# Antibody Fv variants against an HTH arsR-type domain-containing protein

Target, an HTH arsR-type domain-containing protein: MVPLYQAKTELFRALGNPVRIRVLELLYDSPKPVHRLLAEIPIEGSRLSQQLGILRGAGLVTARRDGNTVEYALSTGEVAELMATARRILAHLATGQEELLAELRVERAS

Starting Fv, numbered sequentially along each chain: VH: QVQLVQSGAEVKKPGASVKVSCKGSGYTFTDHYLHWVRQAPGQRLEWIGEIDPKNGKTKYNQKFKGRVTLTVDISASTAYMELSSLRSEDTAVYYCAREELLPLIFTIAIWGQGTLVTVSS VL: DVVMTQSPLSLPVTPGEPASISCRSSQSLVNSDGKNMLNWYLQKPGQSPQLLIYGASNRASGVPDRFSGSGSGTDFTLKISRVEAEDVGVYYCMQSDHDPDTFGQGTKVEIK

Folding the sequences together gives this model.
């Protein structure tokens, strides 16, 4: 029996890599074959294979057959929602920084 | 301990049909395509077709066009191959085999024990 | 259909010596992901086939390192660095790049 906070920790560890985040972003709108992922992520194919294995083992992506190739997809819509929420958090943080900078400019001019 | 266990040997007359079963155990049945392959005495292996157990979708070797039907019973974790209008040339050992995702390549990897089908008058 | 041609068809070997089996395809087996869709299987006497090599060069789980695969496109080779008595049987190459999947004729490896 694994406590929920430890399970959450392992989930976020699986997300805590720039290649893995980039993969999830590329899969946000649609499933993609491996060669499309390699076209957008300039790393060696063996390295991408390892990262896809980590994501699949964490249950964040699925693999299915597409003819003679492998196609990857987000495992659930909740993964897409998580990525969208992360983007909104970053937008809020950026907005707050702009407001602070604007206030600092006004204070200096006065 | 992934296993594929097939039904026993069959003797059939020309013109009859045969239905071979393949029961999967030790894994989630719907997660892996199943393939059927046969081997006539002294001949090379010959691919018959494949089935996606999740949705029943099939693909067949055109050589068997109209004579072979692949089905699954998900609740029994069992796949079936039915071959109709049997001829003496259909005498062979029939295998089911499970596809796996090995690093970036879907591969036929786990094979059943085979089922001898003999067609003779 | 893609024709798979193996040579030799019969390969008597002395235990401890190397063995080499050639497989040629009538079409390239490189898929759109850049993978060679070529597998090697061993069928021991009285048994069903077992996977040795996938993707031309990758050993399946539990396969001894004396087995190695090489090649790309249309020409492929399986090598056994040191043949053992348990290696006897018929070796098949198989392509899965083109419909239908097709197999070579088989190479019977036996102890002389």
């Amino acid at each position: 029996m694994v406590p929920l906070y430890q399970a959450k920790t392992e989930l976020f560890r699986a997300l805590g890599n720039p290649v893995r985040i980039r993969v999830l972003e590329l899969l946000y709108d649609s499933p993609k074959p491996v060669h499309r992922l390699l076209a957008e992520i300039p790393i060696e194919g063996s390295r991408l294979s390892q990262q896809l294995g980590i994501l699949r083992g964490a249950g964040l992506v699925t693999a299915r057959r597409d003819g003679n190739t492998v196609e990857y997809a987000l495992s659930t819509g909740e993964v897409a929602e998580l990525m969208a929420t992360a983007r909104r958090i970053l937008a809020h943080l950026a907005t707050g920084q702009e407001e602070l900078l604007a206030e600092l400019r006004v204070e200096r001019a006065s | 301990q992934v296993q594929l266990v097939q039904s026993g040997a069959e003797v059939k007359k020309p013109g009859a049909s045969v239905k071979v079963s393949c029961k999967g155990s030790g894994y989630t049945f719907t997660d892996h395509y199943l393939h059927w392959v046969r081997q006539a005495p002294g001949q090379r292996l010959e691919w018959i077709g494949e089935i996606d157990p999740k949705n029943g979708k099939t693909k067949y070797n055109q050589k068997f066009k109209g004579r072979v039907t692949l089905t699954v019973d998900i609740s029994a974790s069992t796949a079936y191959m039915e071959l109709s209008s049997l001829r003496s040339e259909d005498t062979a050992v029939y295998y089911c085999a499970r596809e796996e995702l090995l690093p970036l390549i879907f591969t036929i990897a786990i094979w059943g024990q085979g089922t001898l089908v003999t067609v003779s008058s | 259909d893609v024709v798979m041609t193996q040579s030799p068809l019969s390969l008597p070997v002395t235990p401890g010596e190397p063995a080499s089996i050639s497989c040629r395809s009538s079409q390239s087996l490189v898929n759109s992901d850049g993978k060679n869709m070529l597998n090697w299987y061993l069928q021991k006497p009285g048994q069903s086939p077992q996977l040795l090599i996938y993707g031309a060069s990758n050993r399946a789980s539990g396969v001894p390192d004396r087995f190695s695969g090489s090649g790309s496109g249309t020409d492929f080779t399986l090598k056994i660095s040191r043949v053992e008595a348990e290696d006897v049987g018929v070796y098949y190459c198989m392509q899965s790049d083109h419909d239908p999947d097709t197999f070579g004729q088989g190479t019977k490896v036996e102890i002389k």

All structures were computer models, and every effect on binding was predicted by scoring them, not measured.

## 1. VL M37→L

VL M37→L left predicted binding about the same. Methionine and leucine, both nonpolar and similar in size, each rested against target N68, so the swap seemed to preserve the fit. The starting design stayed in place.

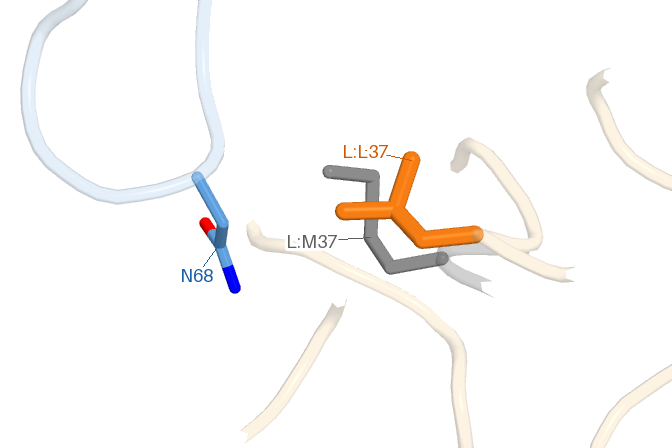
VL M37→L beside target N68, with the old side chain in gray, the new one in orange and the target in blue. Here and below, any dashes link polar atoms that lie close in one sampled model; a bond that most other predictions lack is treated as absent in the text.

## 2. VH K59→R, E99→D and F106→L

Combining VH K59→R, E99→D and F106→L gave a variant that was inferior by the score, and it was dropped. All three original residues lay around target R65: VH E99 formed a salt bridge with it, VH K59 put a like charge nearby, and VH F106 lay against it and target R64 and V70. A shorter acid might have struggled to reach the arginine, but the variant could not be placed reliably, and no single mutation could be blamed.

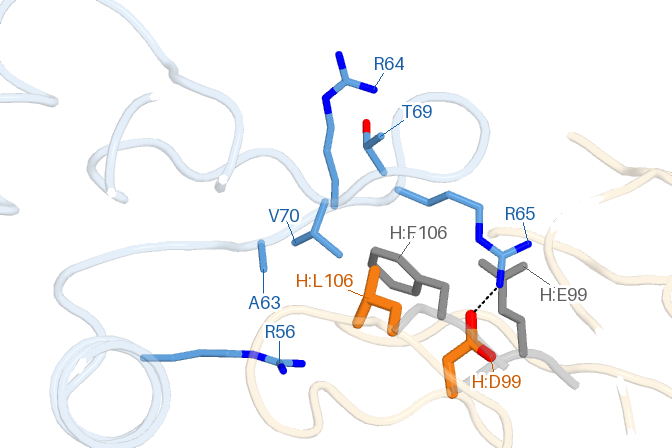
VH F106→L and E99→D near target R64, R65 and V70.

## 3. VL S32→T

Predicted binding was essentially unchanged by VL S32→T. Serine only grazed target H35 and T69, and threonine did the same despite its extra methyl group. The mutation was not kept.

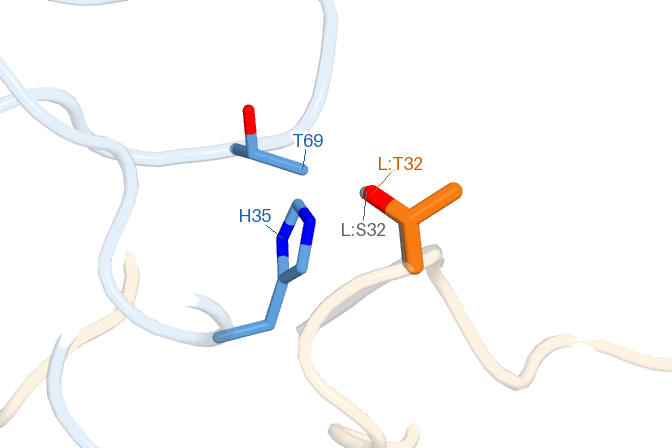
VL S32→T with target H35 and T69.

## 4. VL S32→L, M37→L and D101→F

Together, VL S32→L, M37→L and D101→F made predicted binding stronger, and this variant became the best design so far. VL L32 packed against target H35, which serine had only brushed, while VL L37 kept the contact with target N68. VL F101 lightly touched target R65, where the aspartate had made no consistent contact. VL D33 also gained a hydrogen bond to the backbone of target V70.

Added nonpolar contact may have helped. VL M37→L had been neutral alone, which pointed toward the other two mutations or the combination, without separating them.

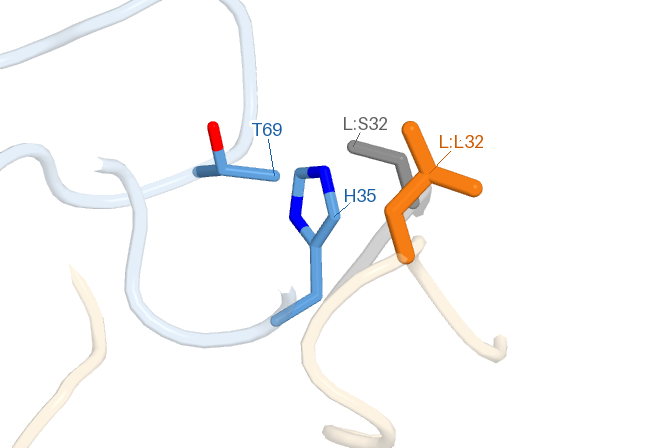
VL S32→L next to target H35 and T69.

## 5. VH F106→I

With VH F106→I, predicted binding was far weaker than for the best design so far, so phenylalanine stayed. Its ring had lain across target R64, R65 and V70. Isoleucine branches right beside the backbone and may have fitted this spot poorly, though there was no dependable model of the complex to confirm that.

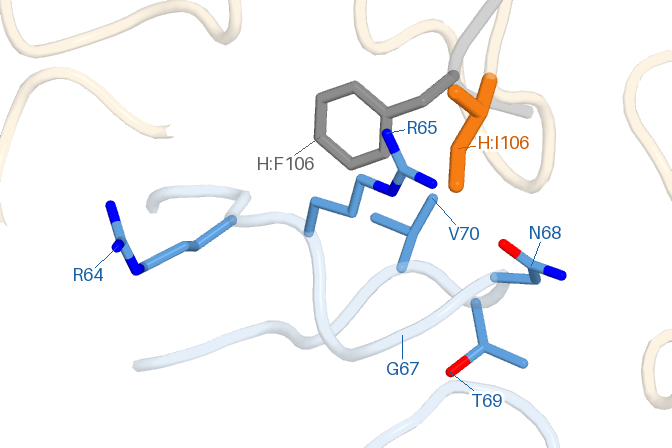
VH F106→I among target R64, R65, N68 and V70.

## 6. VH L101→Q, I105→Y and F106→Y

The variant carrying VH L101→Q, I105→Y and F106→Y was inferior by the score and was set aside. Previously, VH L101 had packed against target R56 and V70, VH F106 had covered target R64, R65 and V70, and VH I105 had just reached that same valine. Each mutation added a polar group near a nonpolar side chain, which can be costly without a hydrogen-bond partner. The new binding arrangement was uncertain, so this remained a guess about the set as a whole.

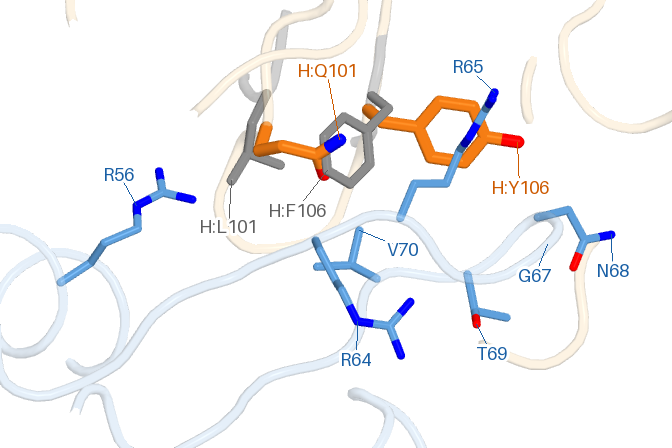
VH F106→Y and L101→Q with target R56, R64, R65 and V70.

## 7. VH L104→F

VH L104→F scored about level with the best design so far and was not adopted. Leucine had touched target V34, S49 and Y72. The larger ring kept the first two and exchanged Y72 for target G45, L48 and L52. Meanwhile, VL L32 lost its packing against target H35, and VL D33 lost its bond to the backbone of target V70. The local gains and distant losses may have cancelled.

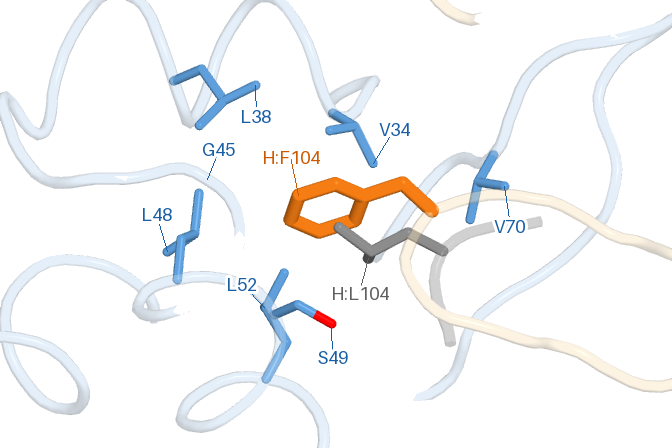
VH L104→F facing target V34, G45, L48, S49 and L52.

## 8. VH F106→W with VL D33→I and D97→Q

Predicted binding became much weaker when VH F106→W was combined with VL D33→I and D97→Q, and none was carried forward. VL D33 had hydrogen-bonded to target H35 and to the backbone of target H35 and V70, which an isoleucine side chain cannot do. VL D97 had bonded to target N68, and tryptophan added bulk where VH F106 met target R64, R65 and V70. Any of these changes could have mattered, and modelling gave no trustworthy placement to distinguish them.

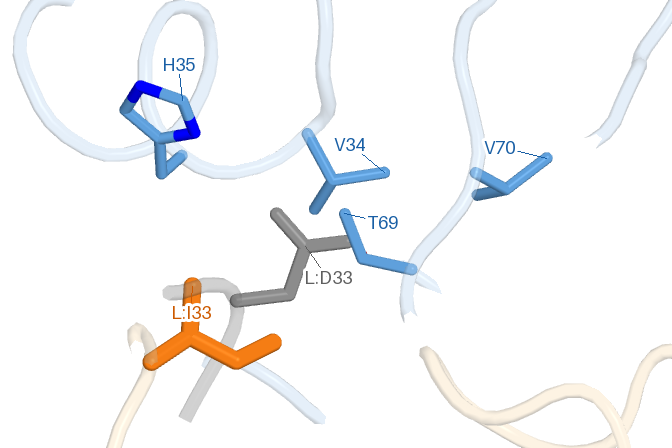
VL D33→I with target V34, H35, T69 and V70.

## 9. VH L101→E

VH L101→E weakened predicted binding, and leucine was retained. Leucine had packed against target R56 and V70. Glutamate might have been expected to pair with the arginine, but it bonded to R56 only through its own backbone and formed no salt bridge.

VH P103 gained contacts with target S49 and Y72, while VH L104 lost target Y72 and VL D33 lost its bond to target V70. The likely cost was exchanging nonpolar packing for an unpaired charge.

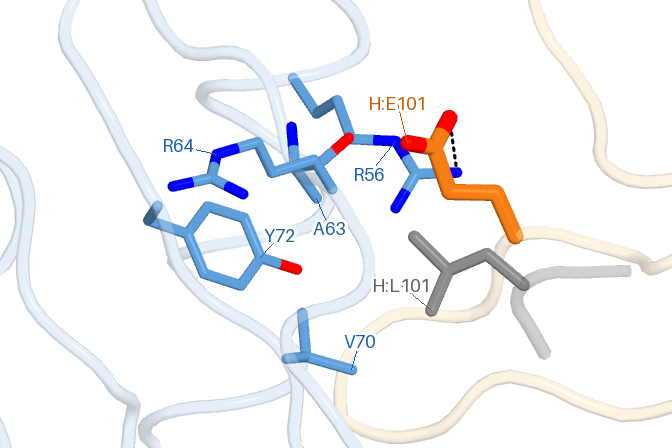
VH L101→E near target R56, V70 and Y72.

## 10. VH F106→L

On its own, VH F106→L was superior by the score and became part of the best design so far. Leucine kept target R65 and V70 and touched target N68 in place of R64. VH L101 now packed against target A63 and R64 and traded its packing against target R56 for a hydrogen bond from its own backbone. Contacts from VH L104 to target Y72 and from VL L32 to target H35 were lost.

A smaller side chain may have let the CDR-H3 loop settle against the target strand. Size alone could not explain it, since isoleucine had fared so poorly, and leucine's more distant branch point probably mattered. The result also suggested that variant 2 had suffered from its other mutations or its different VL background.

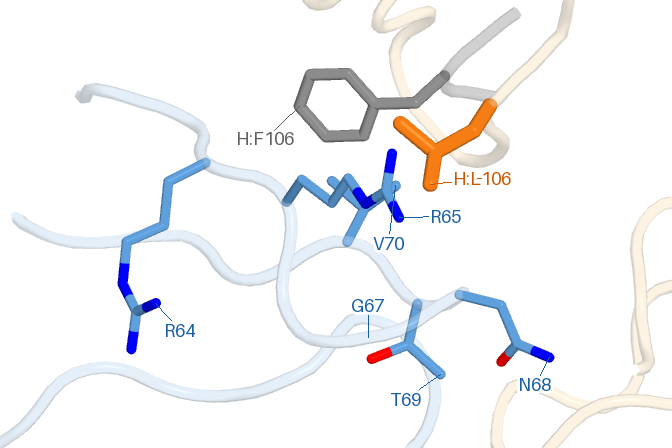
VH F106→L alongside target R64, R65, N68 and V70.

## 11. VL D33→G

VL D33→G was far inferior by the score and was discarded. Aspartate had packed against target V34, H35 and T69, with hydrogen bonds to the H35 side chain and the backbone of H35 and V70. Glycine merely skimmed target L38.

The losses spread: VL N31 and L37 gave up contacts with target N68, and VH L104 left target V34. New packing by VH L101 against target R65 and VL L32 against target H35 did not compensate. The aspartate therefore appeared to anchor the CDR-L1 loop, although glycine's flexibility may also have contributed.

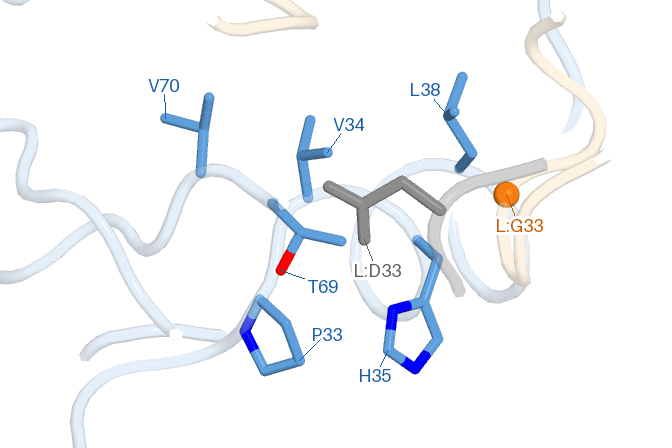
VL D33→G with target V34, H35, L38, T69 and V70.

## 12. VL K35→F

Stronger predicted binding followed VL K35→F, and the variant took over as the best design so far. Lysine had hardly reached target L38, whereas phenylalanine lay against both V34 and L38. These nonpolar residues on a target helix plausibly suited an aromatic ring better than a flexible, charged chain. The gain came even though VL D33 lost its hydrogen bond to the backbone of target V70.

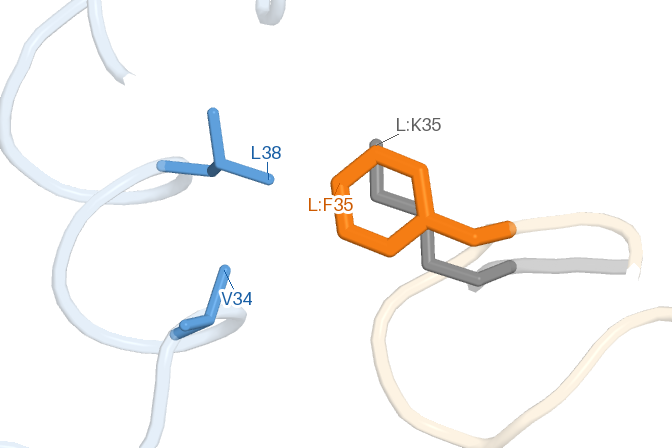
VL K35→F beside target V34 and L38.

## 13. VL N31→Y

The VL N31→Y variant had weaker predicted binding and was not kept. Asparagine had hydrogen-bonded to the backbone of target N68, and tyrosine bonded to target T69 instead. Nearby, VL D33 lost its hydrogen bonds to target H35 and its packing against target V34. Although VH L101 gained contact with target R65 and VL L32 with target H35, the bulky ring seemed to have disturbed the more valuable aspartate network.

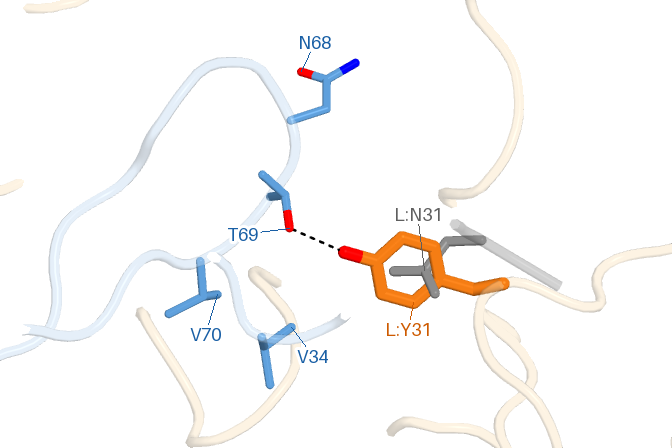
VL N31→Y near target V34, N68, T69 and V70, with the old binder overlaid on the new pose.

## 14. VH E99→D and P103→F with VL F35→L

VH E99→D and P103→F, together with VL F35→L, made predicted binding far weaker, and the set was rejected. VH E99 had formed a salt bridge with target R65, VH P103 had touched target S49 and bonded through its backbone to target Y72, and VL F35 had covered target V34 and L38. The mutations shortened the acid, replaced a loop-stiffening proline and shrank a nonpolar side chain. With no reliable structure for the variant, their shares of the loss stayed unknown.

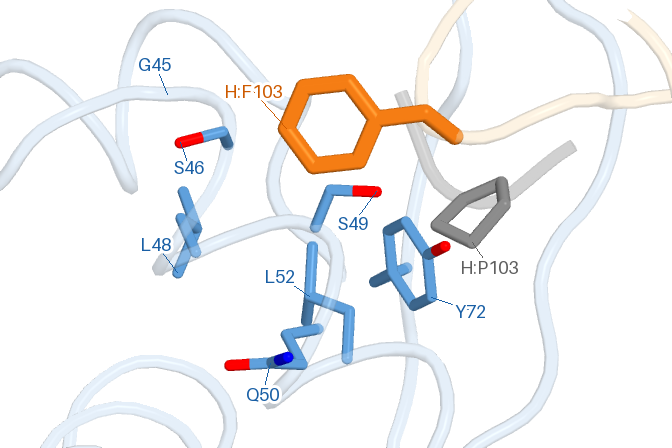
VH P103→F near target S49, L52 and Y72, with the variant overlaid on the earlier design's pose.

## The best design and what the predictions favored

Variant 12 was the best overall, carrying VH F106→L and VL S32→L, K35→F, M37→L and D101→F. Its predicted binding was far stronger than that of the starting design, and its interface was modelled with moderate confidence.

Final sequence: VH: QVQLVQSGAEVKKPGASVKVSCKGSGYTFTDHYLHWVRQAPGQRLEWIGEIDPKNGKTKYNQKFKGRVTLTVDISASTAYMELSSLRSEDTAVYYCAREELLPLILTIAIWGQGTLVTVSS VL: DVVMTQSPLSLPVTPGEPASISCRSSQSLVNLDGFNLLNWYLQKPGQSPQLLIYGASNRASGVPDRFSGSGSGTDFTLKISRVEAEDVGVYYCMQSDHDPFTFGQGTKVEIK

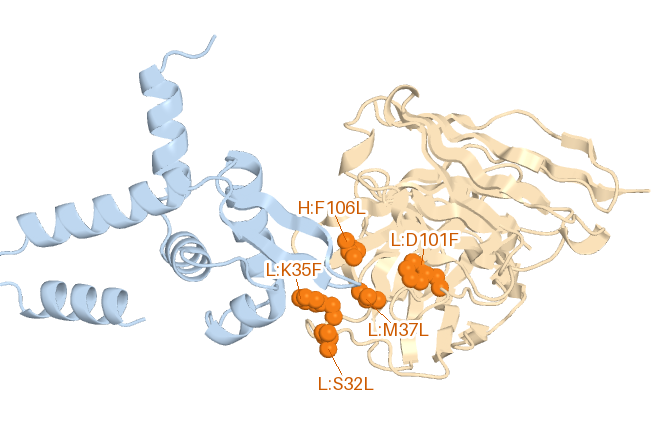
The final complex, with the target in pale blue, the binder in pale orange and side chains that differ from the start as orange spheres.

The predictions favored nonpolar side chains of particular shapes: leucines at VH 101 and 106 against the target strands around R64, R65 and V70, and phenylalanine at VL 35 against target V34 and L38. VH 104 accepted leucine or phenylalanine near target S49, with VH P103 beside it.

They also favored short polar side chains, with VL D33 bonding to target H35 and VL N31 and D97 to target N68. Target R65 was held by salt bridges from VH E50 and E99 and packing from VH Y33. Support for VL D97, VH P103 and the residues holding R65 came mainly from contacts, as none was mutated alone.

The changes to avoid, by these predictions, were removing the VL D33 side chain, crowding it with tyrosine at VL 31, placing glutamate at VH 101 and using isoleucine at VH 106.